# Nanobody variants against bacterial ribosomal protein uS17

The target is the bacterial small ribosomal subunit protein uS17.

Target sequence: MGKKELVGVVVSTYMKTAVVKVERITHHPLYLKQMKTFTKYYAHDENNQAKVGDVVKIRQTRPLSKLKRWRIVEILGGGE

Starting nanobody, numbered sequentially rather than by an antibody scheme: EVQLVESGGGLVQPGGSLTLSCAASGNGVRSYYMAWYRQAPGKKRELVAGINVLGSAFLMDSVKGRFTISRDNAKNSVYLQMNSLRAEDTAVYYCAARRILADEYPYWGQGTLVTVSS

Backbone model:
């Protein structure tokens, strides 16, 4: 299984889990504002390091639970 | 605060090539979505290309096959390679940056002029 990576923002956390909002961009050529949709992913955070607002890289993994098929592999920066 | 400085614009003949550069500075610039926009005289500013944090590029149909976008996180820079230039590519090209999930681009460079003329 190839590993897929995504980047998103942590929007909530609970024990060993971060909910990560990832944008998908649909561009309209005449607007400054991009058209986007969002998907929430449940990412494993073994050490509870992620905070709401953090920008994180997540990687696809074996299912850790019914919803948790991703893990945090890097915190790229804090949200502010 | 993010600061963006474009360079590489100039006068070029149809069919020619130019490379535009955008140097970014500020905290966390590696986590920003980056884009190029252009504005021709008398026209609305339009998106040309974008690139996400992981280097995945998006190009508008009008420039696919002729332009490419890339980023170099070590230099905090984004590049627009423009090949097979046409008169309709004449515009001021702007680099823009936003955080992931932001609705709008708050950070813009001053622009660099590209003129494609015989």
């Amino acid at each position: 299984m190839g590993k897929k990576e995504l980047v998103g923002v942590v929007v909530s956390t609970y024990m060993k889990t971060a909910v990560v909002k990832v944008e998908r961009i649909t561009h309209h050529p005449l607007y400054l504002k991009q058209m986007k949709t969002f998907t929430k992913y449940y990412a494993h955070d073994e050490n509870n390091q992620a905070k709401v607002g953090d920008v994180v890289k997540i990687r696809q993994t074996r299912p850790l639970s019914k919803l948790k098929r991703w893990r945090i592999v890097e915190i790229l920066g804090g949200g502010e | 605060e993010v600061q963006l400085v474009e360079s590489g614009g100039g006068l070029v003949q149809p069919g020619g090539s130019l490379t535009l550069s955008c140097a970014a500075s500020g905290n966390g610039v590696r986590s920003y979505y980056m884009a190029w926009y252009r504005q021709a005289p008398g026209k609305k500013r339009e998106l040309v290309a974008g690139i996400n944090v992981l280097g995945s590029a998006f190009l508008m149909d009008s420039v696919k096959g002729r332009f490419t976008i890339s980023r170099d996180n070590a230099k905090n820079s984004v590049y627009l390679q423009m090949n097979s230039l046409r008169a309709e590519d004449t515009a001021v090209y702007y680099c823009a940056a936003r955080r992931i999930l932001a609705d709008e681009y708050p950070y813009w460079g001053q622009g660099t002029l590209v003129t494609v003329s015989s």

All structures and mutation outcomes here are computational predictions, not experimental measurements.

## Round 1: Y33G/A102L

Y33G in CDR1 and A102L in CDR3 together score below the starting design, which remains the reference. Neither design is placed reliably on the target, so contacts cannot explain the difference.

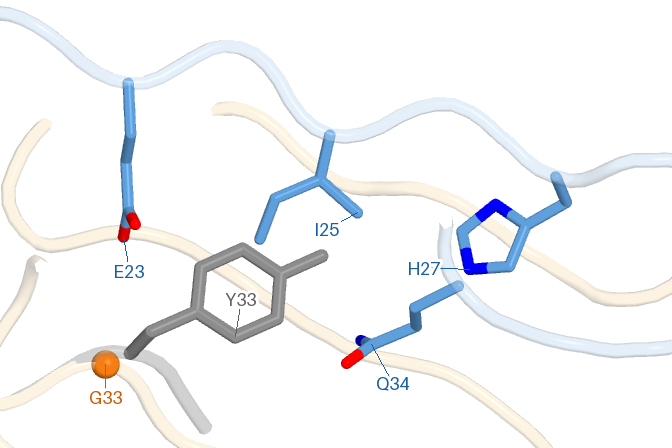
Y33G with target E23, I25, H27 and Q34, showing the old side chain in gray, the new residue in orange and the target in blue. Each close-up shows one of several predicted models, with close polar atoms joined by dashes; only those that persist from model to model count as bonds in the text.

## Round 2: F58D

With F58D in CDR2, predicted affinity increases greatly, and the variant becomes the reference. The nanobody now takes a defined position, with D58 lying against target I25 and H27 and hydrogen bonding to H27 and Q34. A carboxylate can accept hydrogen bonds where a phenyl ring cannot, which probably suits this partly polar patch.

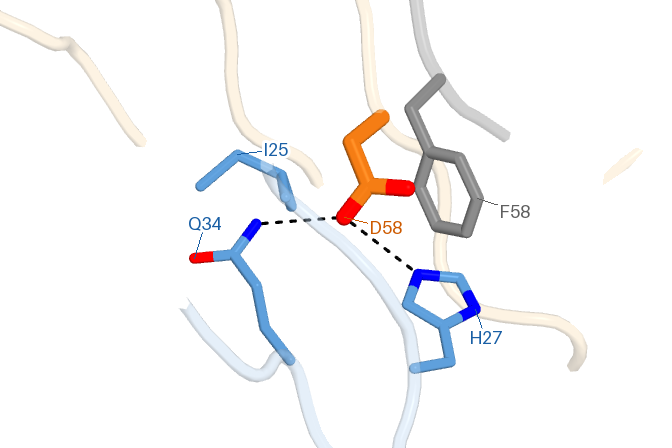
F58D with target I25, H27 and Q34.

## Round 3: Y105T

The CDR3 mutation Y105T is strongly disfavored by the calculation. Y105 only grazes target Q34, yet with threonine the binding mode becomes uncertain. So light a contact does not explain the loss.

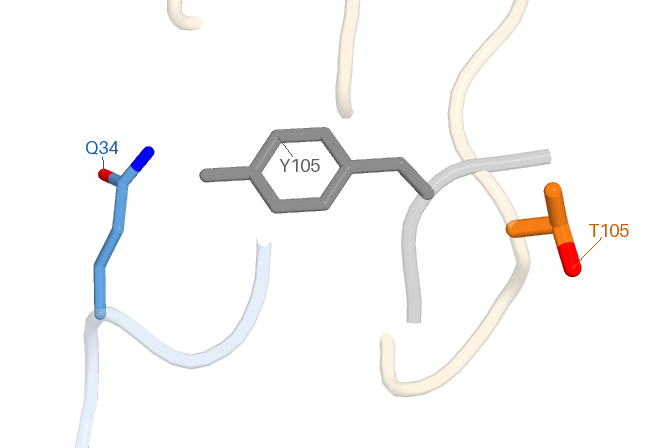
Y105T beside target Q34.

## Round 4: N52L/R99G

Combining N52L in CDR2 with R99G in CDR3 makes the modelled interaction much weaker. N52 has no stable partner, whereas L52 reaches target I25. R99 rests against target G79, whereas G99 merely brushes E80.

The nanobody also shifts. Its Y33 hydrogen bond moves from target Q34 to E23, its L47 moves from target Q34 to L30, and its R30 bonds to the target I75 backbone. Binder D58 loses its hydrogen bond to target H27. Either mutation could drive this rearrangement.

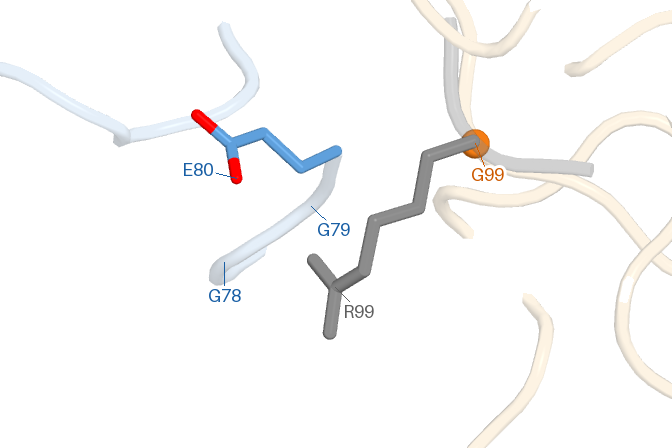
R99G with target G78, G79 and E80.

## Round 5: D103E

D103E in CDR3 scores about level with the reference and is not kept. The salt bridge to target K36 gives way to a backbone hydrogen bond with the same lysine, suggesting that this ion pair is dispensable.

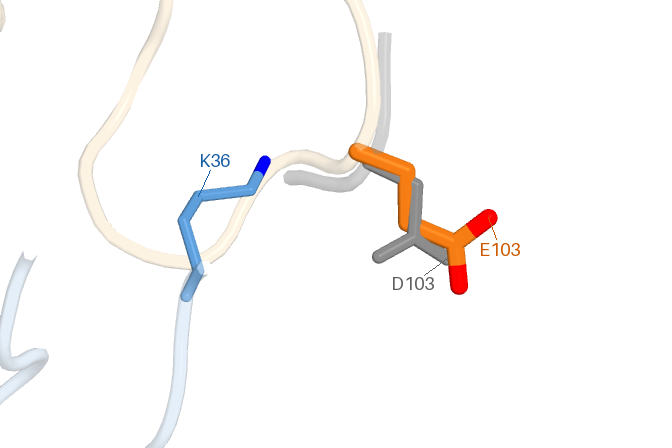
D103E beside target K36.

## Round 6: R99S

R99S alone is far inferior by the score. The arginine lies against target G79, and with serine the complex is no longer modelled reliably. The long side chain may help by reaching the target's C-terminal tail or by supporting CDR3.

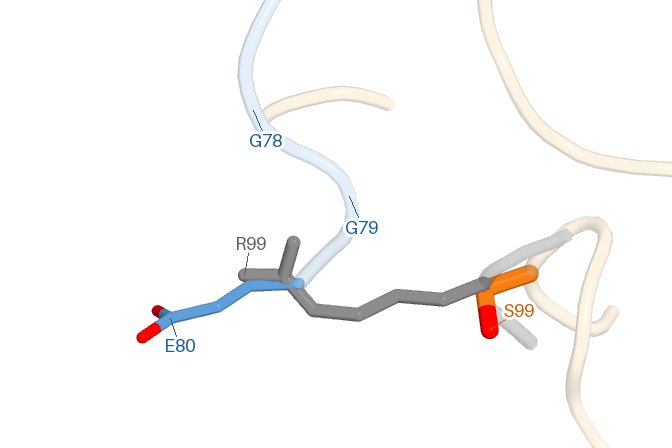
R99S with target G78, G79 and E80.

## Round 7: Y105H

Y105H scores far below the reference. Like threonine, histidine leaves the nanobody without a dependable placement, even though it keeps an aromatic ring. Since Y105 hardly meets target Q34, its value may lie in shaping the loop.

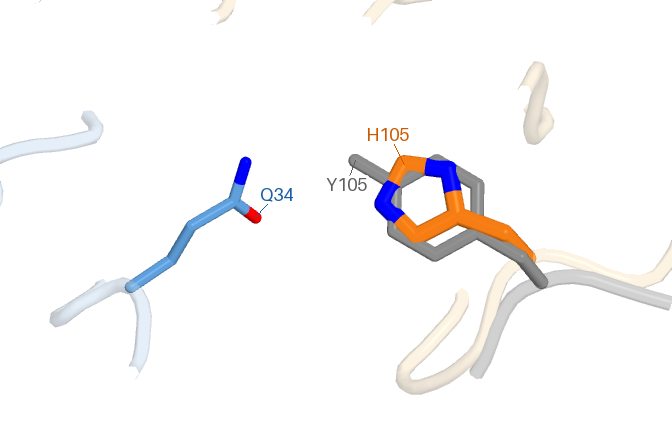
Y105H beside target Q34.

## Round 8: S31W/L101D

With S31W in CDR1 and L101D in CDR3, predicted affinity decreases sharply. In the reference, S31 contacts target V55, while L101 nestles among target V9, K21 and F38 and makes a backbone hydrogen bond to E23. The variant has no settled binding mode. Aspartate would bring charge to a largely nonpolar patch near a glutamate, and tryptophan may be too bulky, but the effects are not separated.

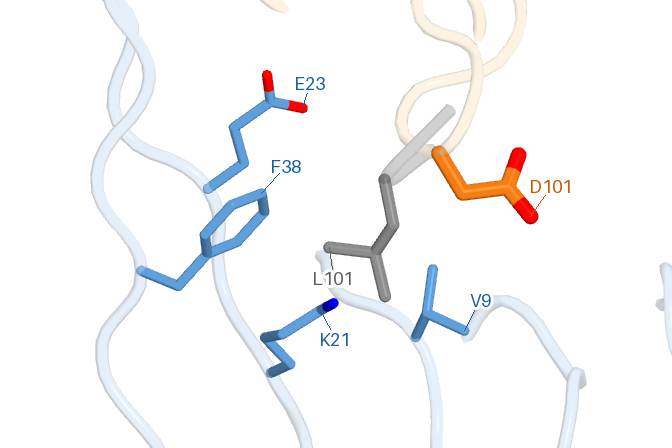
L101D with target V9, K21, E23 and F38.

## Round 9: V53P/R99S

Pairing V53P in CDR2 with R99S is disfavored by the calculation. Proline keeps valine's contact with target V7, but S99 loses target G79. Binder I100 gains target G8, while D58 loses its packing against target H27 and its hydrogen bond to Q34. The drop is smaller than for R99S alone, hinting that P53 partly compensates.

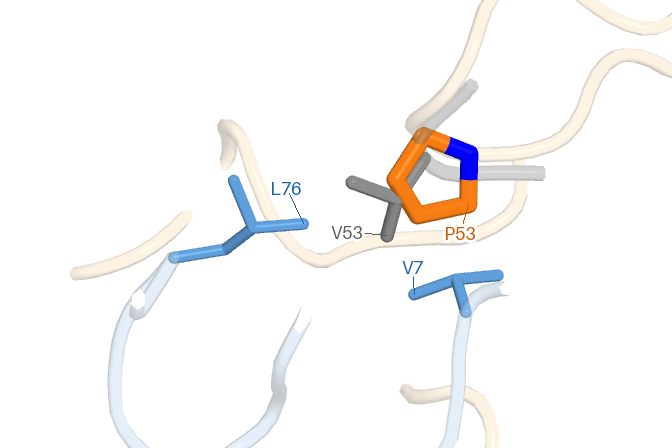
V53P with target V7 and L76.

## Round 10: Y33I/L59Y

Y33I/L59Y is far inferior to the reference by the score. Isoleucine preserves the contact with target I25 but cannot make tyrosine's hydrogen bond to Q34, and binder D58 loses its bond to Q34 too. In CDR2, L59 skims target H27, whereas Y59 has no lasting contact. Losing both bonds to Q34 may contribute, though neither mutation is tested alone.

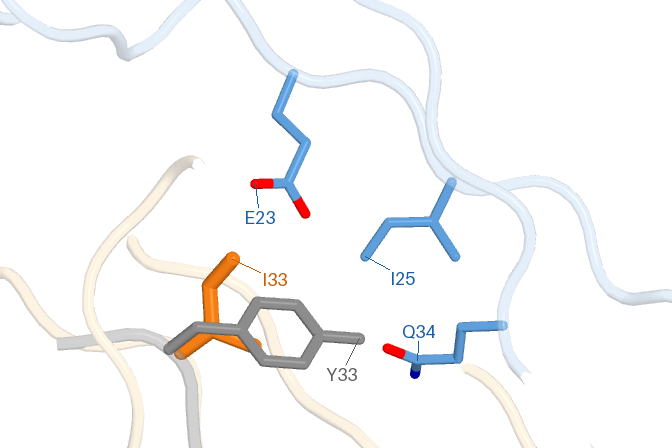
Y33I with target E23, I25 and Q34.

## Round 11: R98Y/L101H

The CDR3 pair R98Y/L101H makes the modelled interaction much weaker, and the placement becomes unreliable. R98 forms a salt bridge with target E23, despite sitting near the like-charged K36, and tyrosine cannot replace that charge. Histidine is also more polar than the leucine that meets target V9, K21 and F38. Either change could account for the loss.

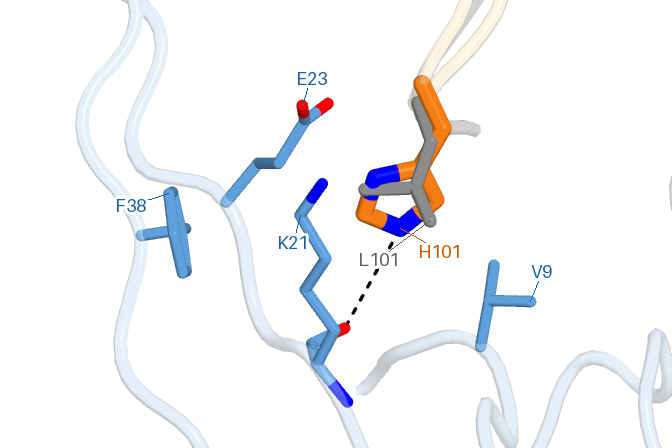
L101H with target V9, K21, E23 and F38.

## Round 12: Y33P/V53P

Y33P/V53P scores above the reference, and both prolines are carried forward with D58. P33 only brushes target E23 and I25, giving up tyrosine's hydrogen bond to Q34, while P53 stays against target V7.

Elsewhere, binder D58 gains target T26 but loses its bond to Q34, which now bonds to binder Y105. Binder D103 trades its salt bridge with target K36 for a backbone hydrogen bond. The prolines add little contact, so the benefit may come from restricting loop shape.

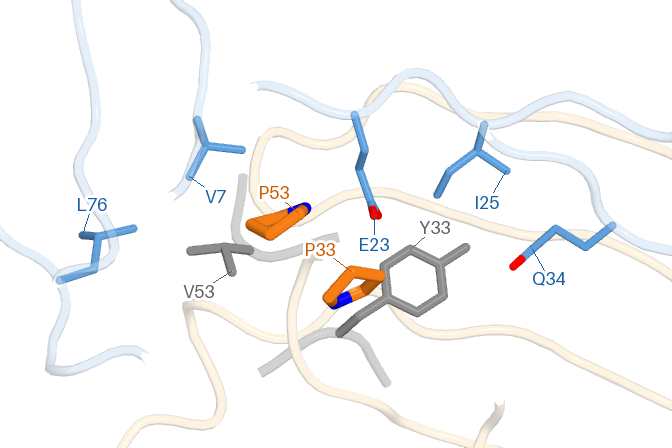
Y33P/V53P with target V7, E23, I25, Q34 and L76.

## Round 13: I51Y/D58N

The CDR2 pair I51Y/D58N is heavily disfavored by the calculation. Y51 loses isoleucine's faint contact with target I25. N58 still hydrogen bonds to target H27 but no longer sits snugly along I25, T26 and H27. Binder M60 and R98 lose packing against target L32 and K36, respectively, although D103 regains its salt bridge. The charge at position 58 may matter, or the larger Y51 may distort the loop.

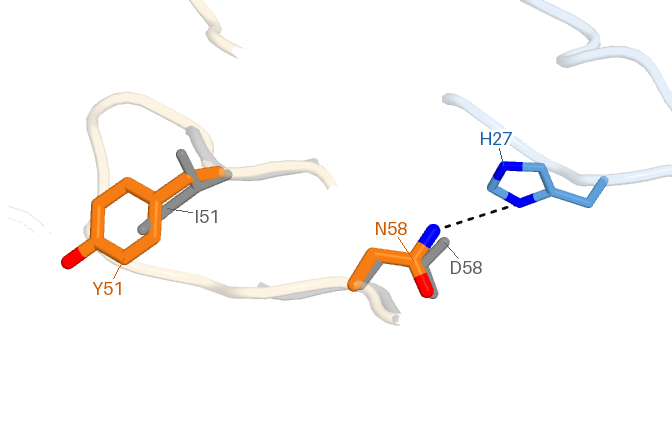
I51Y/D58N with target H27, the old binder superposed on the new pose.

## Round 14: L59Y/L101G

For L59Y/L101G, predicted affinity decreases greatly. Y59 grazes target H27 much as leucine does. G101 keeps the backbone hydrogen bond to target E23 but has no side chain to cover V9, K21 and F38. Binder D58 and R98 also lose packing against target T26 and K36, respectively. The missing L101 side chain is a plausible cause, though L59Y appears in round 10 as well and may share the blame.

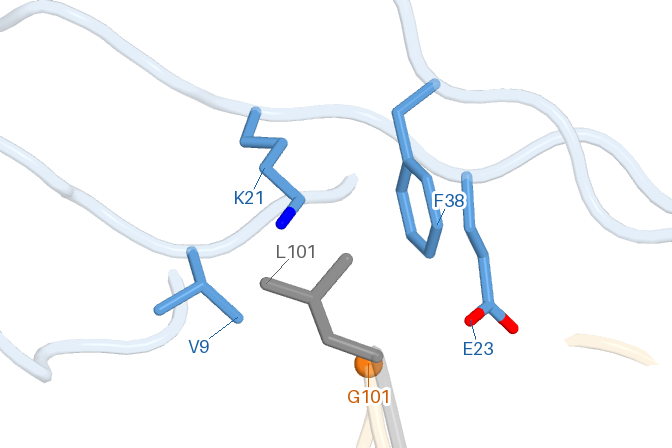
L101G with target V9, K21, E23 and F38.

## Round 15: G50S/I100L

G50S in CDR2 with I100L in CDR3 is superior by the score and becomes the reference. Where G50 scarcely reaches target Q34, serine hydrogen bonds to it, and binder D58 recovers its own bond to Q34. L100 keeps isoleucine's contacts with target V7, V9 and E23 and adds G8, perhaps because its branching fits the strand better.

These gains apparently outweigh the lost packing of binder D58, M60 and R98 against target T26, L32 and K36, respectively. Neither mutation can be credited alone.

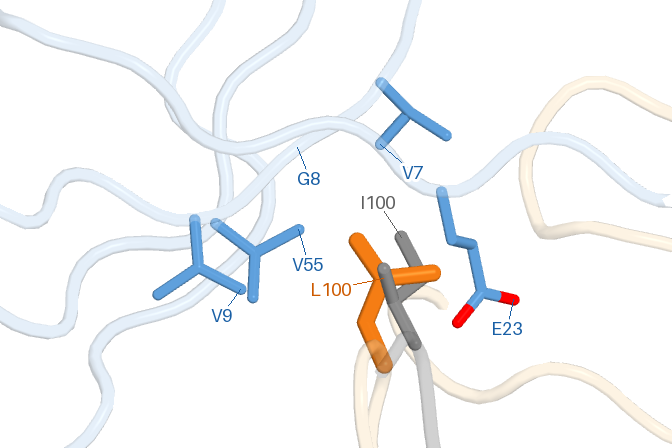
I100L with target V7, G8, V9, E23 and V55.

## Round 16: P33Y

The reversion P33Y leaves predicted affinity essentially unchanged, so P33 stays. Tyrosine lies against target E23 and I25, whereas proline only skims E23. Binder R30 gains a hydrogen bond to the target L76 backbone, but L100 loses its contact with target E23. The tie suggests that V53P matters more in round 12, although the background differs.

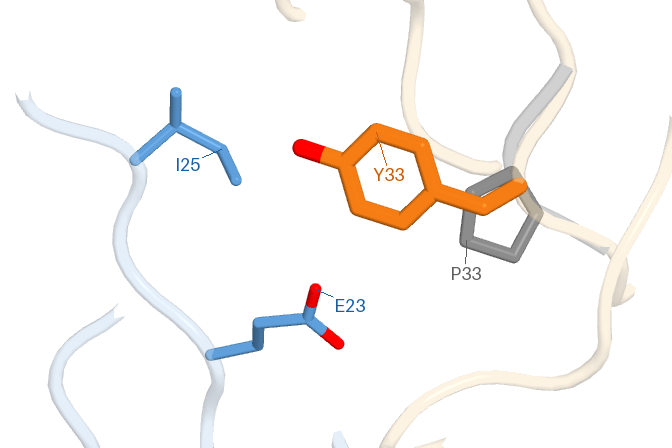
P33Y with target E23 and I25.

## Final design: Y33P/G50S/V53P/F58D/I100L

The best design is the round 15 variant, which scores far above the start and has a confidently predicted interface.

Final sequence: EVQLVESGGGLVQPGGSLTLSCAASGNGVRSYPMAWYRQAPGKKRELVASINPLGSADLMDSVKGRFTISRDNAKNSVYLQMNSLRAEDTAVYYCAARRLLADEYPYWGQGTLVTVSS

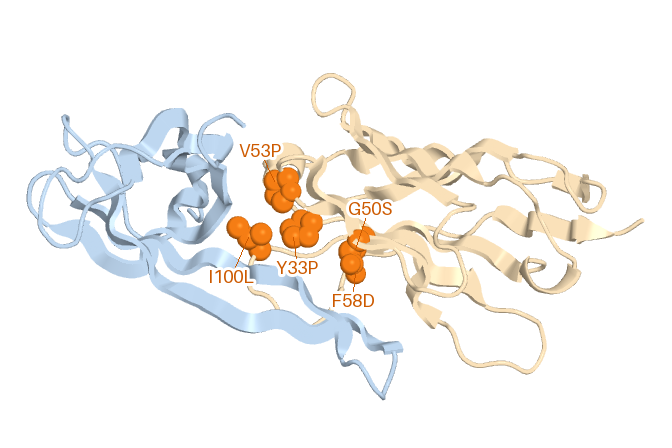
The final complex, with the target in pale blue, the nanobody in pale orange and side chains that differ from the start as orange spheres.

## What the predictions favor

The predictions favor a binder that covers the target's strands with nonpolar side chains and pairs with the polar residues alongside. In CDR3, that means leucine at 100 over target V7, G8 and V9, leucine at 101 against target V9, K21 and F38, and arginine at 98 opposite target E23. Binder residues 101 to 103 add backbone hydrogen bonds to target E23 and K36.

In CDR2, aspartate at 58, bonding to target H27 and Q34, gives the clearest single gain. A small polar serine at 50 shares target Q34, while binder P53 and L54 cover target V7. In CDR1, R30 pairs with target E74 and S31 meets target V55. Framework L47 and M60 rest against target Q34 and H27.

The calculation tolerates proline or tyrosine at binder position 33 and either acidic residue at 103. It disfavors phenylalanine at 58, small residues at 99, and threonine or histidine at 105, even though R99 and Y105 are not among the main final contacts. Polar residues or glycine at 101 also look best avoided, as do tryptophan at 31 and tyrosine at 51, 59 or 98, though that evidence comes only from paired mutations.